The target is a bacterial ATPase.

Target sequence: MHVIQPAPVRKAVTVRADQERAFDIFVSAMGDWWLKSHSLTTSGQKTVVVEPFAGGRWYEIGNSGEEKQWGRVLACERPRRILFAWQLNADWVFDPDFRTEVEVTFEPTTDGGTMVLLEHRDIGNYGDKASEARAALDSEGGWAGLLAAFAAKAA

Starting binder: MPYALAPIKAAYDEMKETSSREEVLEYLKNYIKWLEEIASELESGRLTEAEEYIVREEMDESPEELVEFVKELLKELESE

Predicted structure:
């Protein structure tokens, strides 16, 4: 049994959009900024859907109409906070019994913009794959790249 | 049937297998509320790409038709 738990992945960006707009671009327009190279669809990503309420689904839709679920919304406190269950296992397959958490908070800055903080927790739930999963999520091609794409949309 | 392809039907069927009755009831009620917000945004022309997909790719359906479909799912579950 592993005794060392991997640290959460934390990323932050500051955007010029105000809190409500930053939240809405992140949540309601996720398909406009999510990197298409990260799609799990075979037909290519058409869009991403976040059902913006506790219990809602978090999924992408491919160009063929195929759906690939990523997880669920655990809490949605517009415009300040959204908490996701990330339910893609180490093989990048949706598993309703697998869960890590991604929290995103939106804090106003003194100049009228927004600081957006993302924290991906419970990475130890990947078990033997936790170190590999964390490295991928922490990489430039992981959350850092995704948040950069979001920030470009929210500028 | 026309609603068999709706994302909500697939979610409902899965959730009946994996979640409590109370959780499914709450999900359907929140989904209806969300669809009503989409209907309001459609009138103003402020739909996101995801919202446009839900409205447009549910063939021959409008947000109002989807609301009625989800209300039928809700009634079905309430009768169980």
């Amino acid at each position: 049994m592993h005794v060392i738990q991997p640290a959460p992945v934390r990323k932050a960006v500051t955007v010029r959009a105000d809190q409500e707009r930053a939240f809405d671009i992140f949540v309601s327009a996720m398909g406009d900024w999510w990197l298409k190279s990260h799609s799990l669809t075979t037909s290519g990503q058409k869009t991403v859907v976040v059902e913006p309420f506790a219990g809602g689904r978090w999924y992408e839709i491919g160009n063929s109409g195929e759906e690939k679920q990523w997880g669920r919304v655990l809490a949605c406190e517009r415009p300040r906070r959204i908490l996701f269950a990330w339910q893609l296992n180490a093989d990048w397959v949706f598993d309703p019994d697998f869960r890590t958490e991604v929290e995103v908070t939106f804090e106003p800055t003194t100049d009228g913009g927004t600081m957006v903080l993302l924290e991906h927790r419970d990475i130890g739930n990947y078990g033997d794959k936790a170190s590999e999963a964390r490295a991928a999520l922490d990489s430039e091609g992981g959350w850092a790249g995704l948040l950069a794409a979001f920030a470009a949309k929210a500028a | 049937m026309p609603y068999a392809l709706a994302p909500i039907k697939a979610a409902y069927d899965e959730m009946k297998e994996t979640s409590s009755r109370e959780e499914v009831l709450e999900y359907l009620k929140n989904y209806i509320k969300w669809l009503e917000e989409i209907a309001s945004e459609l009138e103003s022309g402020r739909l996101t790409e995801a919202e446009e997909y839900i409205v447009r790719e549910e063939m021959d359906e409008s947000p109002e038709e989807l609301v009625e479909f989800v209300k039928e799912l809700l009634k079905e579950l309430e009768s169980e």

All structures and binding effects described here are computed predictions, and none has been measured in a lab.

## Candidate 1: two ring swaps and more

Would P7Y/A11Q/W34I/Y53I disrupt binding? In the starting binder, our first reference, Pro7 touches target Arg57 and Glu67, Ala11 touches Arg57, Trp34 covers the target's Glu51–Phe53 loop, and Tyr53 meets target Ile61.

Yes, predicted binding is badly disrupted. No reliable pose emerges, and with all three binder helices altered, no single swap can be blamed.

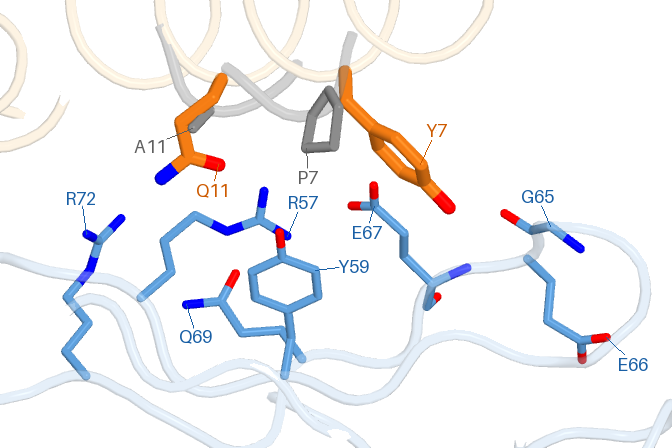
P7Y/A11Q laid onto the earlier pose near target Arg57 and Glu67, with old side chains gray, new ones orange and target residues blue. Only one of the repeated predictions is pictured each time, with dashes for its possible hydrogen bonds; the text counts only contacts that most of the models share.

## Candidate 2: the first and third helices

Imagine changing only P7K/A11N/E49M/A50G. How would affinity compare? Besides Pro7 and Ala11, this replaces binder Glu49 and Ala50, which rest on target Thr47 and Val49 respectively.

Predicted affinity is far lower. Lys7 forms a salt bridge with target Glu67, and Met49 reaches target Ile25 and Ala29, but binder Tyr27 and Tyr31 stop packing against target Glu51. That loss may outweigh the gains, and glycine may loosen the third helix.

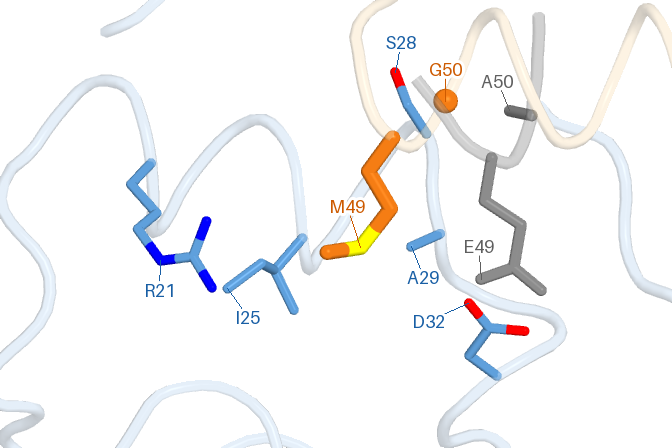
E49M/A50G near target Ile25, Ser28 and Ala29, with the old binder laid onto the new pose.

## Candidate 3: serine for proline

How does P7S/K33A/Y53F/E57Q measure up? Binder Pro7 hydrogen-bonds to target Arg57 through its backbone, and Tyr53 leans on target Ile61. Binder Lys33 and Glu57 have no lasting contacts.

It probably outperforms the reference, and all four swaps carry forward. Ser7 hydrogen-bonds to both Arg57 and Glu67 of the target, while the binder's Phe53 keeps Ile61. A small hydroxyl, able to donate and accept, plausibly suits that oppositely charged pair, though the gain belongs to the whole set.

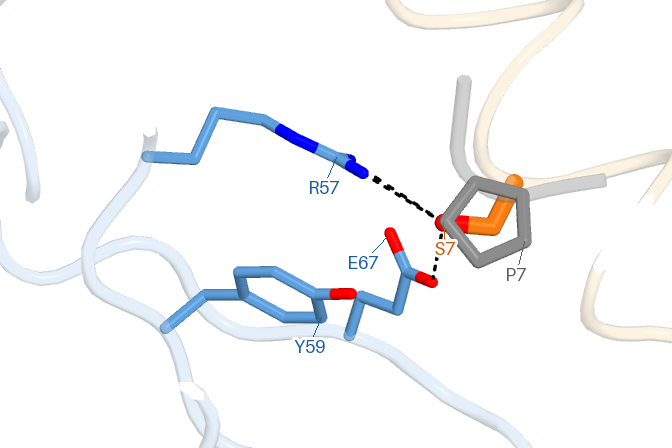
P7S beside target Arg57, Tyr59 and Glu67.

## Candidate 4: histidine at 27

Does Y3N/Y27H/T48L undermine what the reference does well? Binder Tyr3 touches target Gly65, and Thr48 hydrogen-bonds to the backbone of target Ser28. Binder Tyr27 lies over target Phe53, Gly55 and Gly56 and hydrogen-bonds to Glu51 and Arg57.

Yes, severely, according to the prediction, which finds no convincing pose. Histidine may be too short to stand in for tyrosine, and leucine lacks threonine's hydroxyl.

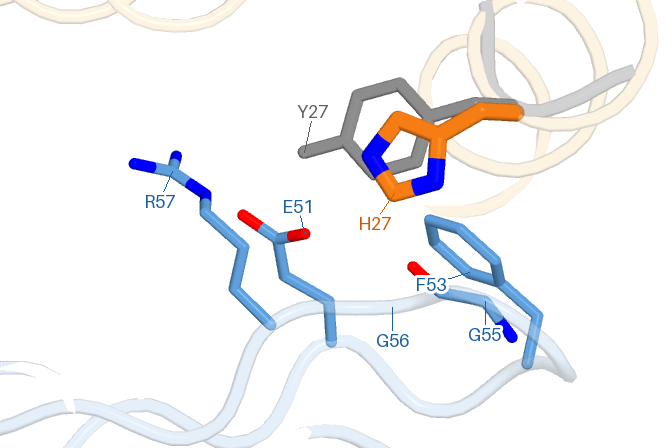
Y27H laid onto the earlier pose near target Glu51, Phe53 and Arg57.

## Candidate 5: histidine at 34

Would I regret ordering Y3R/W34H/E58T? Binder Tyr3 sits on target Gly65, Trp34 covers target Glu51, Pro52 and Phe53, and Glu58 has no steady partner.

Probably, since predicted binding gets much worse. The placement is uncertain, perhaps because a small, polar histidine is a poor cover for the target's proline and phenylalanine.

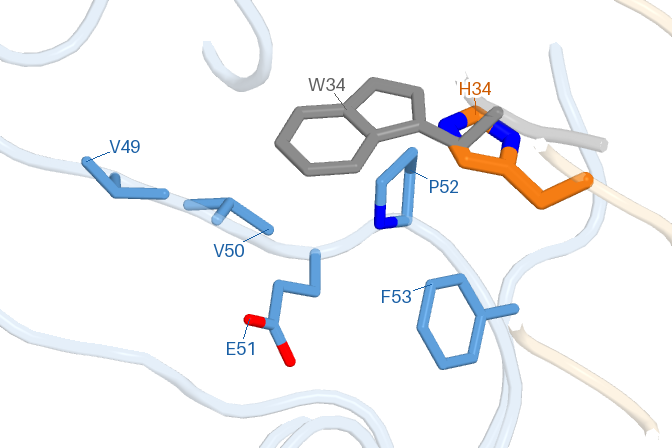
W34H beside target Glu51, Pro52 and Phe53.

## Candidate 6: a pair of phenylalanines

Does I8F/A11Q/Y27F/N30D strengthen the binder's hold? Binder Ile8 grazes target Arg57 and Ala11 rests against it, Tyr27 bridges target Glu51 and Arg57, and Asn30 touches target Phe53.

No, modelled binding is far weaker, with no dependable pose. Possible causes include losing the Tyr27 hydroxyl and crowding Arg57 with larger side chains.

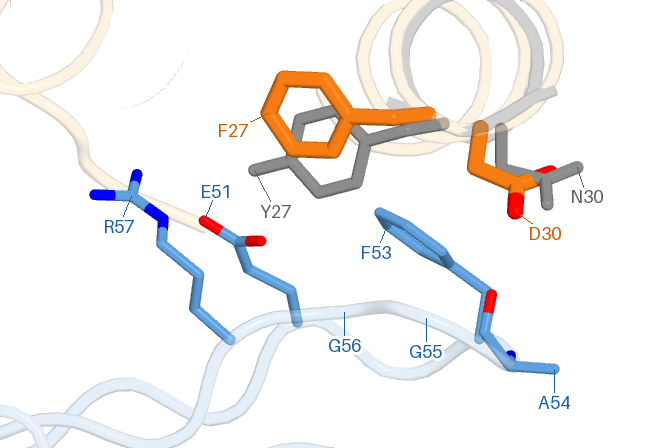
Y27F/N30D laid onto the earlier pose near target Glu51, Phe53 and Arg57.

## Candidate 7: two aspartates

Would S7D/Y27I/N30D disrupt binding? Binder Ser7 and Tyr27 both hydrogen-bond to target Arg57, while Asn30 lies against target Phe53.

Yes, the prediction deteriorates sharply and settles on no clear pose. Asp7 could repel target Glu67, and isoleucine offers neither tyrosine's flat ring nor its hydroxyl.

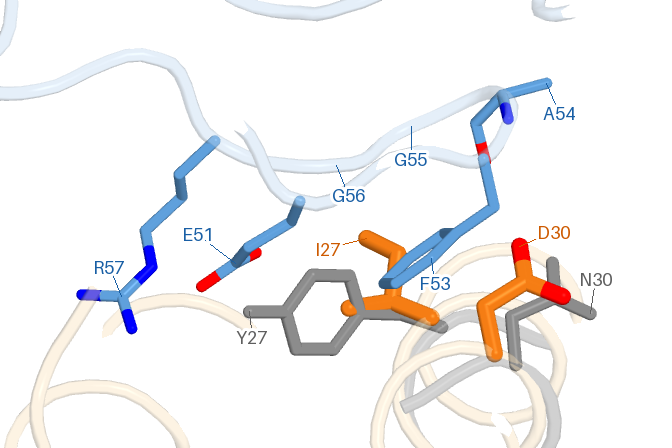
Y27I/N30D laid onto the earlier pose near target Glu51, Phe53 and Gly55.

## Candidate 8: along the first helix

Suppose the only difference is Y3F/S7I/A11S/N30G. How does affinity compare? Binder Tyr3, Ser7 and Ala11 run past target Gly65, Glu67 and Arg57, and Asn30 meets target Phe53.

Expected affinity is much lower, and the pose is unresolved. Isoleucine cannot make serine's side-chain hydrogen bonds, and Gly30 leaves little to pack with, so either could contribute.

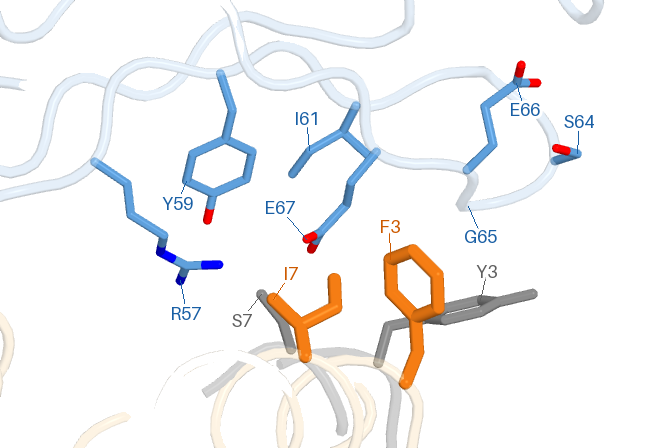
Y3F/S7I laid onto the earlier pose near target Arg57, Gly65 and Glu67.

## Candidate 9: three small trims

How does I8V/Y27F/E49D fare? Binder Ile8 brushes target Arg57, Tyr27 hydrogen-bonds to target Glu51 and Arg57, and Glu49 pairs with target Lys46.

It probably falls far short of the reference. Phe27 still covers target Phe53, Gly55 and Gly56, but both hydrogen bonds vanish. Asp49 loses the salt bridge while staying near the like-charged target Asp32, and Val8 loses touch. Together these suggest that ring packing alone is not enough.

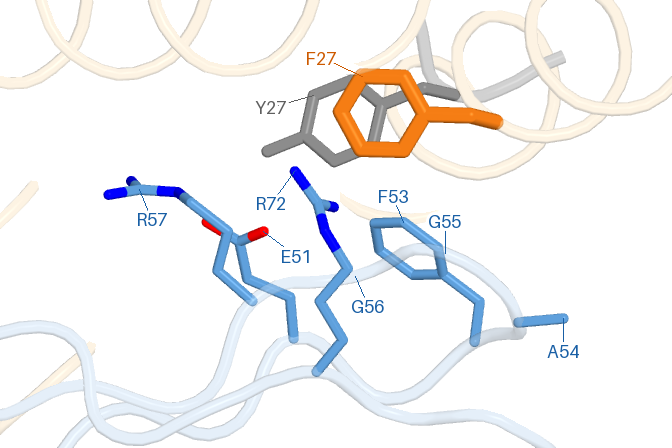
Y27F beside target Glu51, Phe53 and Arg57.

## Candidate 10: branched side chains and a lysine

Does S7T/I8V/N30K/I54V undermine the reference? Binder Ser7 links target Arg57 and Glu67, Ile8 skims Arg57, Asn30 touches target Phe53, and Ile54 rests on target Val49.

Yes, predicted binding drops steeply. The swaps are mostly conservative, and without a trustworthy pose the contacts cannot explain the drop.

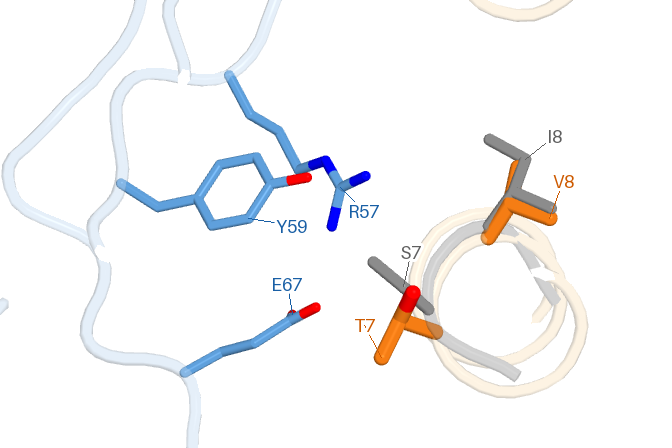
S7T/I8V laid onto the earlier pose near target Arg57, Tyr59 and Glu67.

## Candidate 11: arginine at 27

Is A11V/Y27R/A50L/E51L an order I'd regret? Binder Ala11 touches target Arg57, Tyr27 spans the target's Glu51–Arg57 stretch, Ala50 meets target Thr47, and the binder's Glu51 grazes target Ser28.

Probably, as computed binding is far poorer and no firm pose appears. Arg27 might attract target Glu51, but it would also put positive charge beside Arg57 and remove the flat ring.

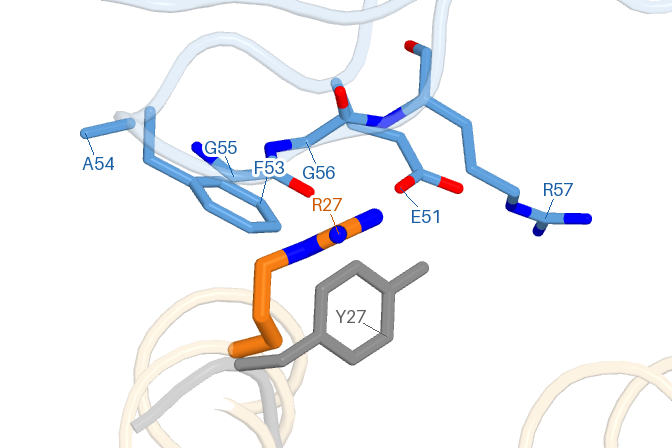
Y27R laid onto the earlier pose near target Glu51, Phe53 and Arg57.

## Candidate 12: aspartate at 31

Does A11V/Y31D/E49Q tighten the grip? Binder Ala11 sits against target Arg57, Tyr31 against target Glu51 and Phe53, and Glu49 beside target Lys46.

No, binding is predicted to weaken greatly, with no credible pose. One likely problem is trading an aromatic ring for a negative charge next to target Glu51.

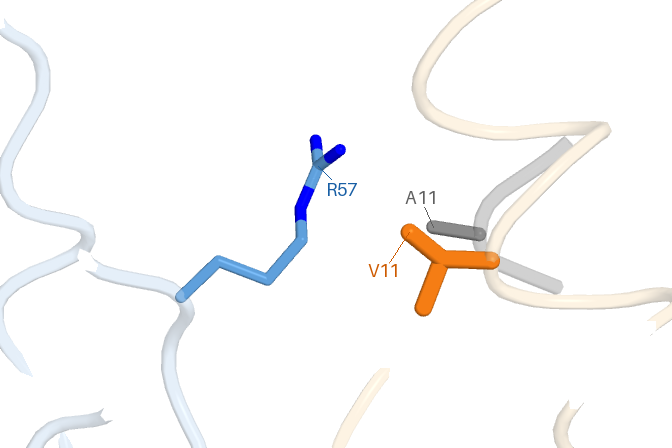
A11V laid onto the earlier pose beside target Arg57.

## Candidate 13: lysine at 31

Would Y31K/A50L/F53L disrupt binding? Binder Tyr31 contacts target Glu51 and Phe53, Ala50 contacts target Thr47, and the binder's own Phe53 contacts target Ile61.

Yes, heavily, in the model. Lys31 gains a salt bridge to target Glu51, but the binder shifts, Leu53 finds no steady partner, and Tyr27 loses its bond to target Arg57. The new charge pair apparently cannot make up for those losses.

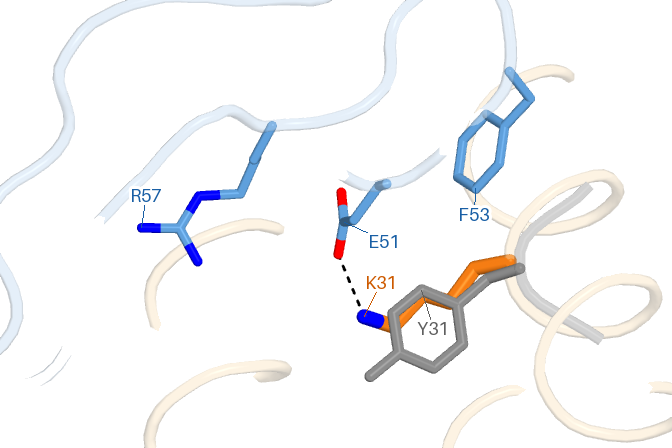
Y31K beside target Glu51, Phe53 and Arg57.

## Candidate 14: threonine in and out

Picture the reference with only S7T/T48V/F53M. What happens to affinity? Binder Ser7 bonds to target Arg57 and Glu67, Thr48 to the backbone of target Ser28, and binder Phe53 packs against target Ile61.

Predicted affinity is far lower. The pose moves, Thr7 keeps only Glu67, and Val48 and Met53 both disengage. Weakening several footholds together probably explains it.

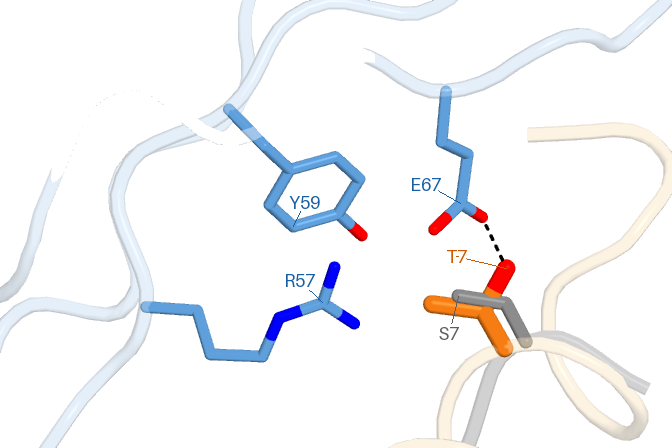
S7T beside target Arg57, Tyr59 and Glu67.

## Candidate 15: positions 3, 50 and 58

How does Y3R/A50I/E58T compare? Binder Tyr3 touches target Gly65, Ala50 touches target Thr47, and Glu58 makes no regular contact.

It probably beats the reference, and these swaps are kept. Arg3 forms a salt bridge with target Glu67 and packs against Ile61 and Gly65. Ile50 reaches target Asp32, Thr58 meets target Val49, and binder Glu49 no longer sits near Asp32. Better charge matching and packing may both help. Y3R and E58T also appeared in candidate 5, which casts suspicion on its His34, although that design lacked Ile50 too.

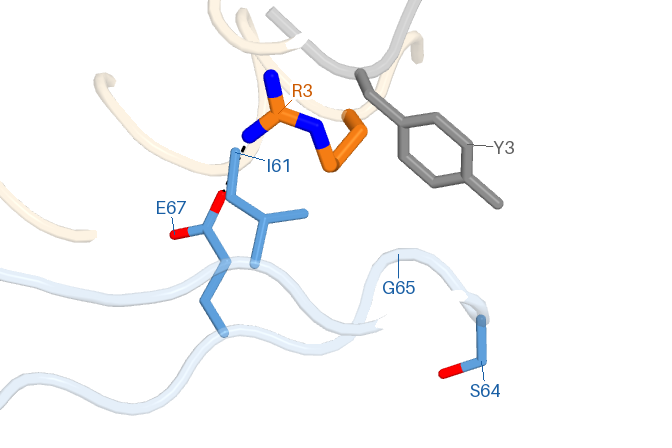
Y3R beside target Ile61, Gly65 and Glu67.

## Candidate 16: glutamate at 31

Does S7N/I8V/Y31E/Q57Y undercut the new reference? Binder Ser7 and Ile8 sit by target Arg57, Tyr31 lies on target Glu51 and Phe53, and Gln57 now hydrogen-bonds to target Lys46.

Yes, the predicted loss is large, and the pose is unclear. As with aspartate, an acid at 31 may repel target Glu51, though the other swaps could share the blame.

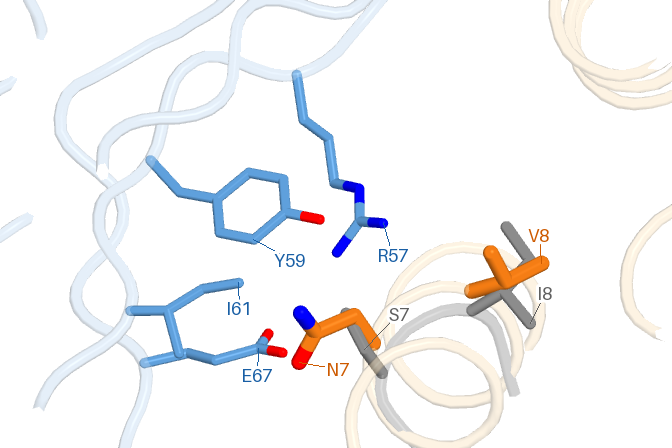
S7N/I8V laid onto the earlier pose near target Arg57 and Glu67.

## Candidate 17: rearranged charges

Would I regret R3N/N30K/T48D/E51Q? Binder Arg3 pairs with target Glu67, Asn30 touches target Phe53, Thr48 now grazes target Arg21, and binder Glu51 lies near the like-charged target Asp24.

Probably, because modelled binding is much worse. Asp48 gains a salt bridge to Arg21 and Gln51 removes the charge conflict, but Asn3 loses contact and Ser7 lets go of target Arg57. The first helix's contacts seem to matter more.

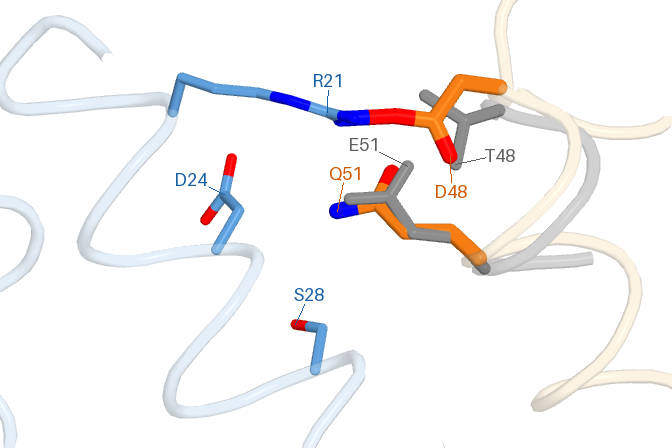
E51Q/T48D beside target Arg21, Asp24 and Ser28.

## Candidate 18: aromatics at 34 and 54

Does W34F/I38M/S40A/I54Y strengthen the hold? Binder Trp34 covers target Glu51, Pro52 and Phe53, and Ile54 now rests on target Ala29, Gly31 and Asp32. Binder Ile38 and Ser40 have no steady contacts.

Yes, predicted binding improves, and the swaps stay. The pose shifts, with Phe34 still covering target Pro52 and Phe53. Tyr54 packs against target Ser28 and hydrogen-bonds to the backbone of Val50, while binder Asn30 bonds to the backbone of target Ala54. These additions may outweigh the lost bond from Gln57 to target Lys46, but no swap is tested alone.

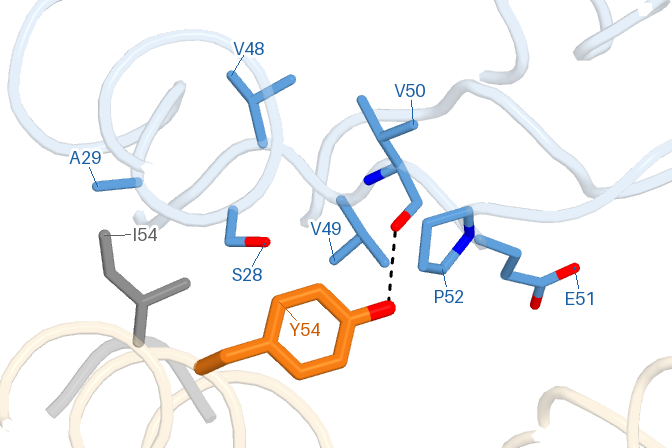
I54Y beside target Ser28, Val49 and Val50.

## What the target wants

Candidate 18 is the best design overall, predicted to bind far better than the start, with a confidently modelled interface.

Final binder: MPRALASIKAAYDEMKETSSREEVLEYLKNYIAFLEEMAAELESGRLTEIEEFYVRQTMDESPEELVEFVKELLKELESE

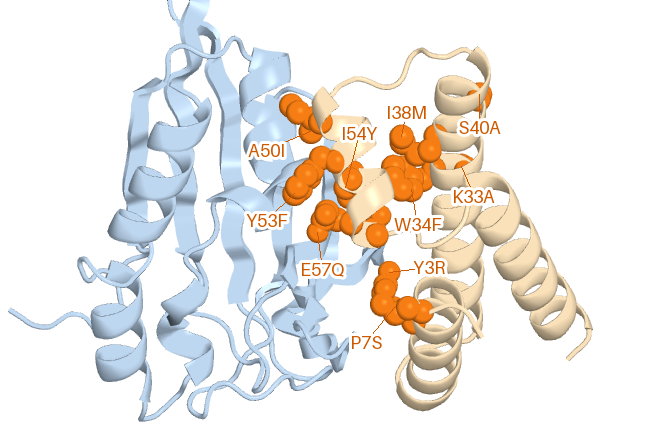
The whole final complex, with the target pale blue, the binder pale orange and side chains that differ from the start as orange spheres.

Every candidate combines swaps, so the preferences at individual positions are inferences. The predictions favor an aromatic second helix against the target's Glu51–Gly56 stretch. Binder Tyr27 supplies a ring for packing and a hydroxyl for target Glu51 and Arg57. Tyr31 and a hydrophobic ring at 34 cover target Phe53, while Asn30 reaches the loop's backbone.

On the first helix, they favor Arg3 to pair with target Glu67, a small serine at 7 to bridge Arg57 and Glu67, and alanine at 11. On the third, they favor binder Ile50, Phe53 and Tyr54 against the target helix from Asp24 to Asp32, with uncharged Gln57 and Thr58 on target Thr47 and Val49.

They disfavor replacing Tyr27, putting a charge at 30 or 31, enlarging positions 7 and 11, and gaining a salt bridge at the expense of established packing and hydrogen bonds.